# Mutating a minibinder against a CARDB domain-containing protein

The target was a CARDB domain-containing protein from a Saprospiraceae bacterium: MKNIIFILVMLVISEMGYSQVRRPVNPRPRPTPVGPIDQFLPPYAPSRCAVDFVAHRIRVTKISNTRFRYQAYVRNQGTATYTTASNASGPRIYAYTFNALRPNSEMSFTSLAPGETKLISGEIDWPTNNEFLPPVNVVVSHHTEFDTQRDCNYSNNSSYISADQIKEIMNRR

The starting design was a 73-residue minibinder: VDISLLPPWILGYIQVNEAIFGEPVKAFVQAKLNGDKSLPVEAVVGDNPDSKAQMEDLVRDARRAARRLRRKQ

This is the structural model for those sequences.
């Protein structure tokens, strides 16, 4: 019984090689890939602060010759959960395009755990022959009047993709 | 050219940058439109390369809008 099973296994292996079986298109999994860091959502590396809201790099995707989508993550890079105080307004995430009074998209949140993210996105109609293409800015705004959990670092609260970078994306096939 | 005379598109763009970097943005852009070559962008936005590129793009676009406005006058 054991010898029969061994022979059958050996025969199957031989016929695969003999029949010119091509290797599967799916190669064996690589060892844990040490690829480029995702620039749009890097690995979580906590800062020294309790609360640290970071607006990550904006991803732009062409939908059509005259329309694109933007997406950006906002993460609490700090070591403690943010929770909005009971009598305070929560932080807001804005995606600005043409002016500060009419953001293309907006959302709010009342809590954000360490390493947790919020995704803001929107779509913009863009005629290819416009002289002025707006950039996209993603900003996390934290009103602190009644909230005791303050963002420790305001220099990373925004991200930007230039009109020239968007134009390059829109000019691709 | 006075910033207040620029098209609404660029005024909105200046306002977005004020919301991000603060009130000195408007004075900085005005100084650059007036030809100031000495005021560094870092004084307004710090050392972050993306922030510097963003502010430089704003100044460039404001200058282009100002030149276009002059030609139409």
């Amino acid at each position: 019984m054991k010898n029969i099973i061994f022979i059958l296994v050996m025969l199957v292996i031989s016929e695969m090689g003999y029949s010119q079986v091509r290797r599967p298109v799916n190669p064996r999994p690589r060892p844990t890939p040490v690829g480029p860091i995702d620039q749009f959502l890097p690995p979580y590396a906590p800062s020294r602060c309790a609360v640290d809201f970071v607006a990550h790099r904006i991803r732009v995707t062409k939908i059509s010759n005259t329309r694109f989508r933007y997406q950006a993550y906002v993460r609490n890079q700090g070591t403690a959960t943010y929770t909005t105080a009971s009598n305070a307004s929560g932080p807001r995430i804005y995606a600005y395009t043409f002016n500060a009074l009419r953001p293309n998209s907006e959302m709010s949140f009342t809590s954000l755990a360490p390493g947790e993210t919020k995704l803001i996105s929107g779509e913009i109609d863009w005629p290819t022959n416009n002289e002025f293409l707006p950039p996209v800015n993603v900003v996390v705004s934290h009103h602190t009047e009644f909230d005791t959990q303050r963002d420790c670092n305001y220099s990373n609260n925004s991200s930007y993709i230039s009109a020239d970078q968007i134009k390059e994306i829109m000019n691709r096939r | 050219v006075d910033i207040s005379l620029l098209p609404p598109w660029i005024l909105g763009y200046i306002q977005v940058n004020e919301a991000i970097f603060g009130e000195p943005v408007k004075a900085f852009v005005q100084a650059k439109l007036n030809g100031d070559k000495s005021l560094p962008v870092e004084a307004v936005v710090g050392d972050n390369p993306d922030s510097k590129a963003q502010m430089e793009d704003l100044v460039r676009d404001a200058r282009r809008a100002a030149r276009r406005l002059r030609r139409k006058q």

The target's site combined strand residues (Tyr96, Asn137, Val139, Ser158 to Tyr160) with loops bearing Phe98, Ala100, Glu131, Phe132 and Pro135, and a helical Asp164. The binder faced it with helices 1 and 4. All structures and outcomes here were computed by a prediction model, and none was confirmed by experiment.

Each variant was built on the running best and compared with it. Mutated positions always belong to the binder.

## 1. Position 20

Isoleucine 20, which packed against the target's Asn137, Val139 and Ser158 from helix 1, was changed to alanine. This was predicted to destabilize the complex greatly, and no reliable binding mode remained. A lone methyl group probably could not cover the strand surface that isoleucine had filled.

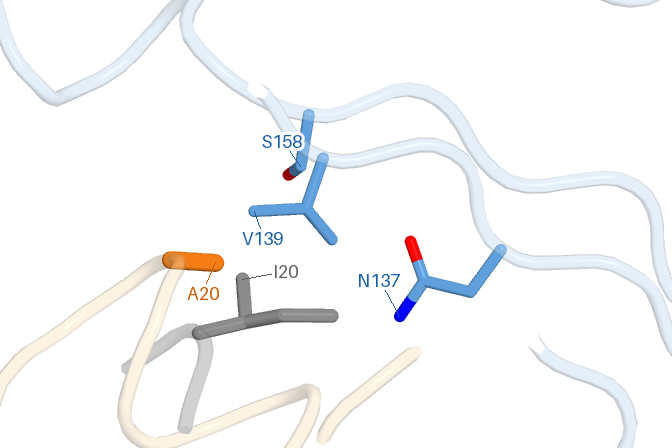
Isoleucine 20 to alanine, with the old side chain gray, the new one orange and the target's Asn137, Val139 and Ser158 blue. In every panel, a dashed line is a polar contact in that particular model; some don't hold up in repeat predictions, and the text doesn't count them.

## 2. Positions 13, 48 and 60

The mutations were tyrosine 13 to methionine, asparagine 48 to isoleucine and arginine 60 to glutamate. On the target, Tyr13 had packed against Pro135 and hydrogen-bonded to Tyr160, Asn48 had grazed Ser155, and Arg60 had formed a salt bridge with Asp164.

The variant was far inferior by the score and could not be placed with confidence. Losing the hydroxyl and setting an acid opposite Asp164 were both plausible causes.

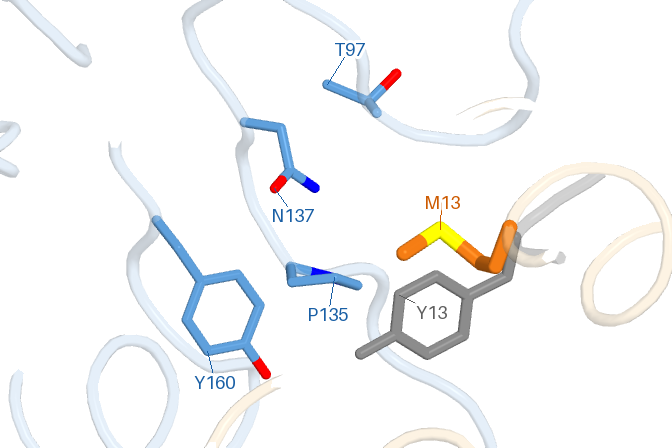
Tyrosine 13 to methionine, laid onto the earlier pose, near target Thr97, Pro135, Asn137 and Tyr160.

## 3. Positions 50, 57 and 68

On helix 4, aspartate 50 went to leucine, aspartate 57 to serine and arginine 68 to threonine. Asp50 had brushed the target's Tyr160, Asp57 had hydrogen-bonded to it, and Arg68 had paired with target Glu131.

The set was predicted to be severely damaging, leaving the pose uncertain. Serine and threonine may have been too short to reach those polar partners.

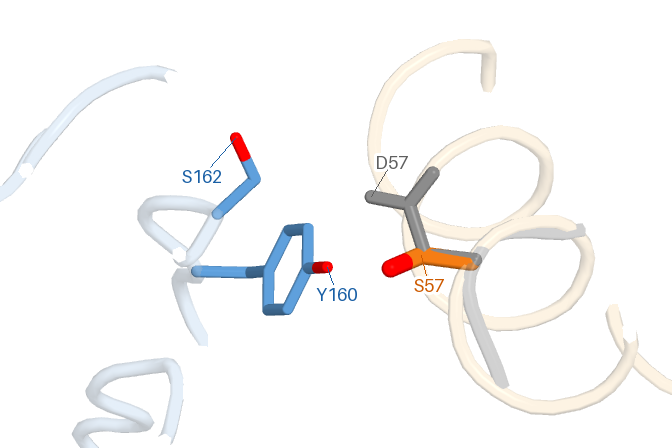
Aspartate 57 to serine, overlaid on the earlier pose, beside target Tyr160 and Ser162.

## 4. Positions 16, 54 and 68

This variant changed valine 16 to isoleucine, glutamine 54 to leucine and arginine 68 to tyrosine. Val16 had nestled among target Tyr96, Asn99, Ala100 and Asn137. Gln54 had hydrogen-bonded to Asn137 and leaned on Tyr160, while Arg68 had bridged to Glu131.

Strong destabilization was predicted, with no dependable pose. Leucine lacks glutamine's amide and tyrosine lacks arginine's charge, so two polar links were probably forfeited.

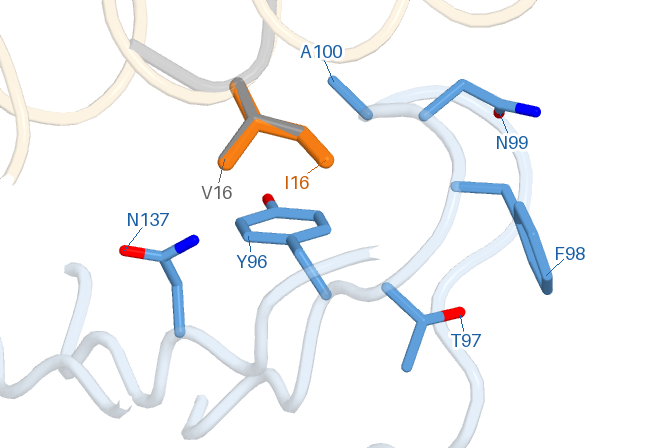
Valine 16 to isoleucine, placed on the earlier pose, among target Tyr96 to Ala100 and Asn137.

## 5. Positions 12, 15 and 20

Glycine 12 was changed to alanine, glutamine 15 to arginine and isoleucine 20 to tyrosine. The first two had lightly touched the target loop around Ala100, and Ile20 had rested on the strands.

By the score the result was far inferior, and its docking was unresolved. All three side chains grew, so crowding was a possible explanation.

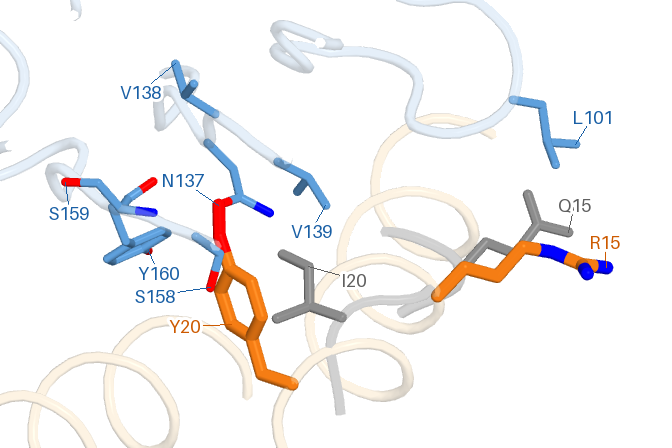
Isoleucine 20 to tyrosine and glutamine 15 to arginine, with target Leu101, Asn137 to Val139 and Ser158 to Tyr160.

## 6. Positions 9, 20 and 54

Tryptophan 9, which lay against target Phe132, went to isoleucine. Isoleucine 20 went to threonine and glutamine 54 to histidine, both at contacts with target Asn137.

The combination was predicted to be highly damaging and gave no trustworthy pose. Threonine, smaller and more polar than isoleucine, may have covered Val139 poorly, although no mutation was isolated.

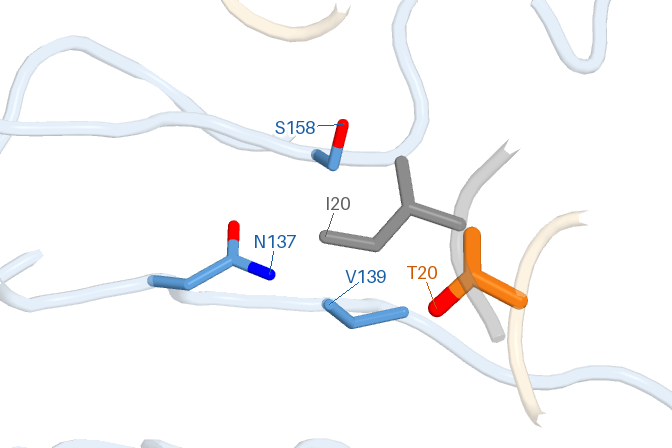
Isoleucine 20 to threonine, facing target Asn137, Val139 and Ser158.

## 7. Positions 13, 15 and 16

Helix 1 received tyrosine 13 to glutamine, glutamine 15 to methionine and valine 16 to tyrosine. The old residues had met the target at Pro135 and Tyr160, marginally at Ala100, and around Tyr96, respectively.

These were predicted to destabilize the complex sharply, and no convincing arrangement emerged. Removing a ring at 13 while forcing one into valine's space probably spoiled the fit.

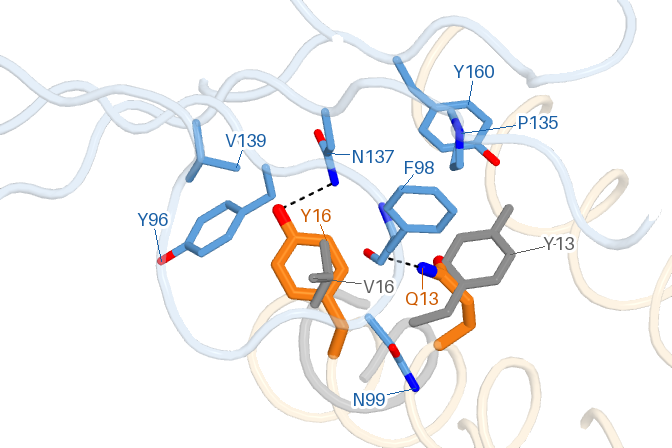
Valine 16 to tyrosine and tyrosine 13 to glutamine, near target Tyr96, Phe98, Pro135, Asn137 and Tyr160.

## 8. Positions 13, 15 and 54

Tyrosine 13 went to aspartate, glutamine 15 to leucine and glutamine 54 to leucine. Tyr13 and Gln54 had both engaged target Tyr160, whereas Gln15 had only skimmed Ala100.

The variant proved far inferior by the score, with no secure placement. Disrupting two of Tyr160's partners together could have accounted for this.

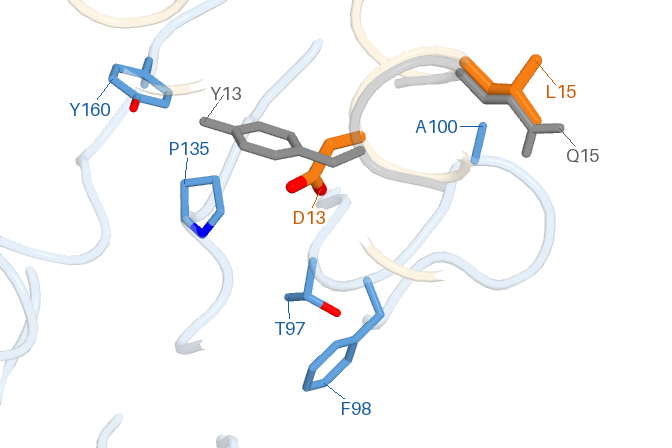
Tyrosine 13 to aspartate and glutamine 15 to leucine, laid onto the earlier pose, with target Phe98, Ala100, Pro135 and Tyr160.

## 9. Positions 13, 20 and 43

The mutations were tyrosine 13 to phenylalanine, isoleucine 20 to alanine and alanine 43 to aspartate. Tyr13 had bonded to target Tyr160 and Ile20 had covered Val139. Ala43, in helix 3, had no lasting target contact.

Heavy damage was predicted, and the pose became unreliable. Ala20 alone had done as much, so the value of Tyr13's hydroxyl remained unknown.

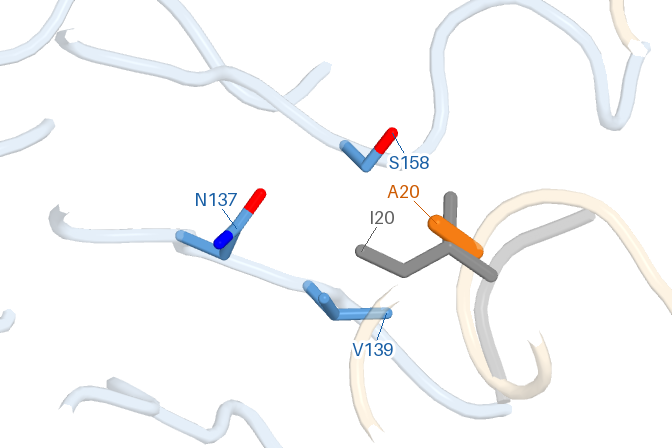
Isoleucine 20 to alanine, superimposed on the earlier pose, opposite target Asn137, Val139 and Ser158.

## 10. Positions 16, 50 and 57

Valine 16, aspartate 50 and aspartate 57 were each changed to tryptophan. The valine had packed by target Tyr96, and the aspartates had lain by Tyr160, with Asp57 hydrogen-bonded to it.

This was predicted to be strongly destabilizing, with no credible pose. Three bulky rings probably demanded more room than the interface offered.

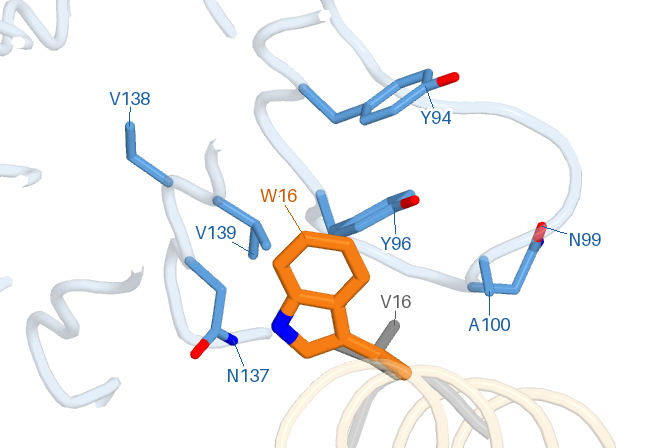
Valine 16 to tryptophan, set on the earlier pose, near target Tyr94, Tyr96, Ala100, Asn137 and Val139.

## 11. Position 9

Tryptophan 9, the helix 1 residue resting on target Phe132, was changed to glutamate. The mutation was predicted to stabilize the complex greatly, and the variant became the running best.

Glu9 packed against target Phe98, while the binder's Ile10 took up contact with Phe132. Binder Tyr13 also gained packing on Phe98 and a backbone-to-backbone hydrogen bond with it. The slimmer, flexible glutamate may have let the helix settle between the two loops. Isoleucine had also removed the ring in variant 6, but its accompanying mutations could have masked any benefit.

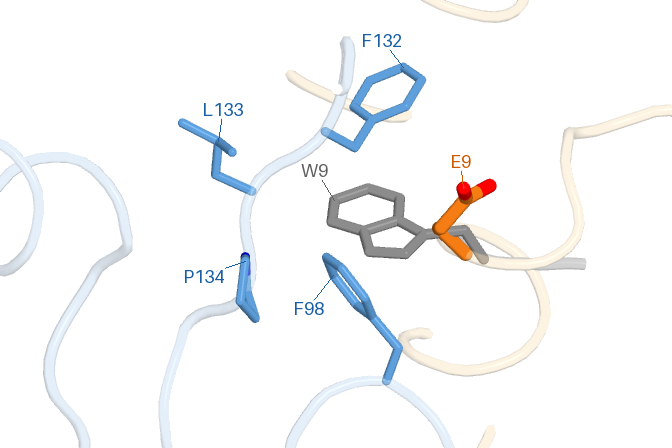
Tryptophan 9 to glutamate, with target Phe98, Phe132, Leu133 and Pro134.

## 12. Positions 20, 51 and 53

With Glu9 retained, isoleucine 20 went to alanine, serine 51 to arginine and alanine 53 to glutamate. Ile20 had packed on target Asn137 and Val139, Ser51 had no consistent partner, and Ala53 had grazed Tyr160.

The variant was far inferior by the score and lacked a dependable pose. Given variant 1, Ala20 was the likeliest cause.

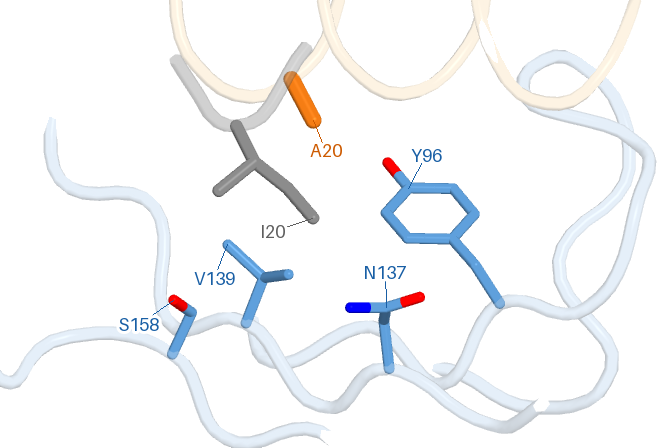
Isoleucine 20 to alanine, overlaid on the earlier pose, with target Tyr96, Asn137, Val139 and Ser158.

## 13. Positions 17, 51 and 53

Asparagine 17 to serine was combined with serine 51 to arginine and alanine 53 to glutamate. Neither Asn17 nor Ser51 had touched the target steadily, and Ala53 had just reached Tyr160. The set was predicted to be damaging and was not kept.

Arg51 hydrogen-bonded to target Ser158 and the Tyr154 backbone, Glu53 packed on Tyr160, and Ser17 stayed out of steady contact. Binder Tyr13 gained packing on Tyr160 but lost its backbone bond to Phe98. That loss may have outweighed the gains, though the contacts gave no clear explanation.

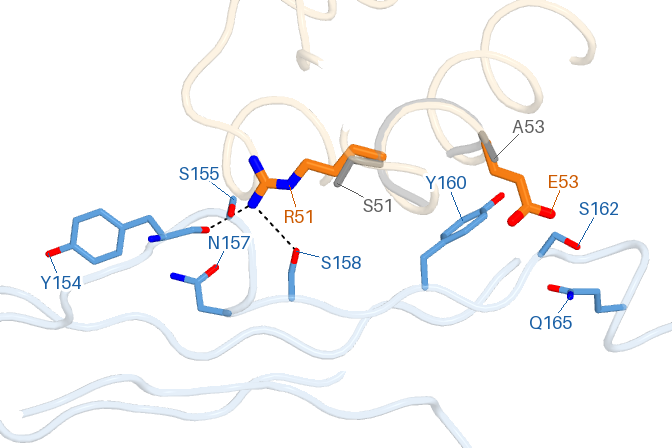
Serine 51 to arginine and alanine 53 to glutamate, near target Tyr154, Ser155, Ser158 and Tyr160.

## 14. Positions 20, 51 and 64

Isoleucine 20 went to alanine, serine 51 to arginine and arginine 64 to lysine. Ile20 had covered target Asn137 and Val139, and Ser51 had no regular contact. Arg64 had packed on target Phe132 and hydrogen-bonded to the Glu131 backbone.

A large destabilization was predicted, and the binder's position was undetermined. Ala20 again offered a sufficient explanation, leaving lysine's effect unknown.

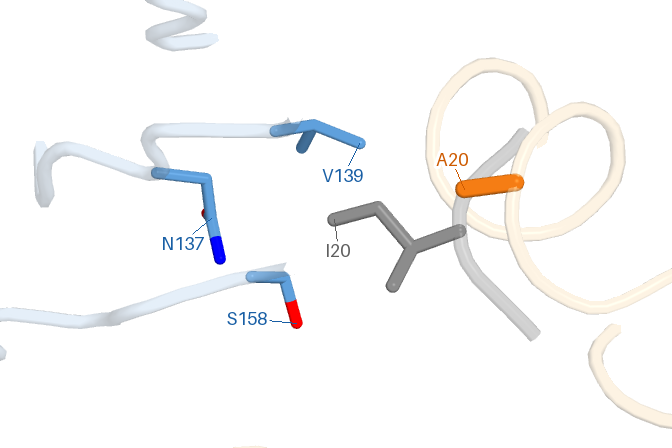
Isoleucine 20 to alanine, placed on the earlier pose, beside target Asn137, Val139 and Ser158.

## 15. Positions 19, 51 and 53

Alanine 19 to leucine accompanied serine 51 to arginine and alanine 53 to glutamate. Of the old residues, only Ala53 had a contact, a faint one with target Tyr160. The combination was predicted to be advantageous and became the running best.

Leu19 packed on target Tyr96 and Ala100. Arg51 hydrogen-bonded to Ser158 and to the backbones of Ser155 and Ser158, while Glu53 had no steady partner. Two hydrogen bonds disappeared, from binder Tyr13 to target Asn137 and from binder Asn48 to the Ser155 backbone. Leucine's added nonpolar coverage plausibly helped, but variant 13 also differed at position 17, so Leu19's contribution was not isolated.

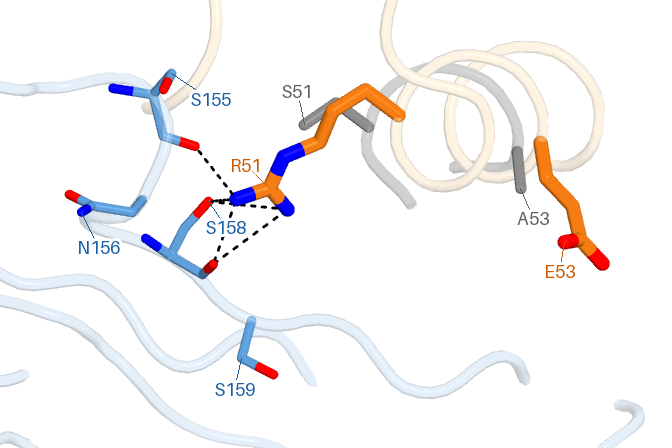
Serine 51 to arginine and alanine 53 to glutamate, with target Ser155, Asn156, Ser158 and Ser159.

## The resulting design

The best design overall carried Glu9, Leu19, Arg51 and Glu53: VDISLLPPEILGYIQVNELIFGEPVKAFVQAKLNGDKSLPVEAVVGDNPDRKEQMEDLVRDARRAARRLRRKQ

It was far superior to the start by the score, and its interface was predicted with confidence.

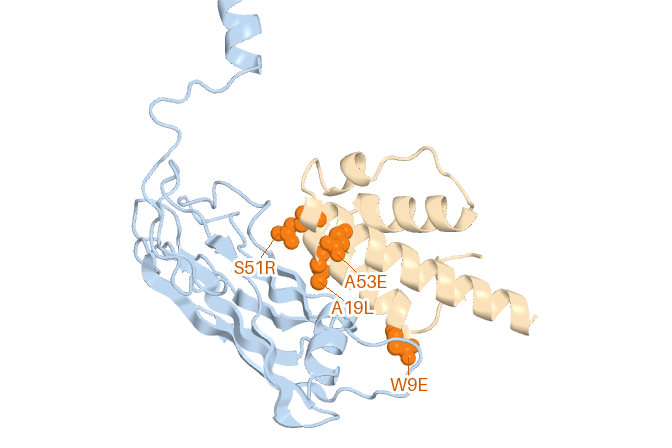
The final complex, with the target pale blue, the binder pale orange and side chains that differ from the start as orange spheres.

## What the target wants

On binder helix 1, the predictions favored compact nonpolar side chains: Ile10 on target Phe132, Val16 and Leu19 by Tyr96 and Ala100, and Ile20 across Asn137, Val139 and Ser158. Tyr13 supplied a ring for Phe98 and Pro135 and a hydrogen bond to Tyr160. At position 9, glutamate was strongly preferred to tryptophan.

On helix 4, the favored design used polar side chains with enough reach: Arg51 to target Ser155 and Ser158, Gln54 to Asn137, Asp57 to Tyr160, and Arg64 and Arg68 to Glu131. Binder Asp61, Arg64 and Ala65 packed around Phe132.

The predictions argued most directly against shrinking Ile20 to alanine. They also disfavored large rings at 16, replacing Tyr13 and stripping helix 4 of its polar contacts, although those mutations were tested only in combinations.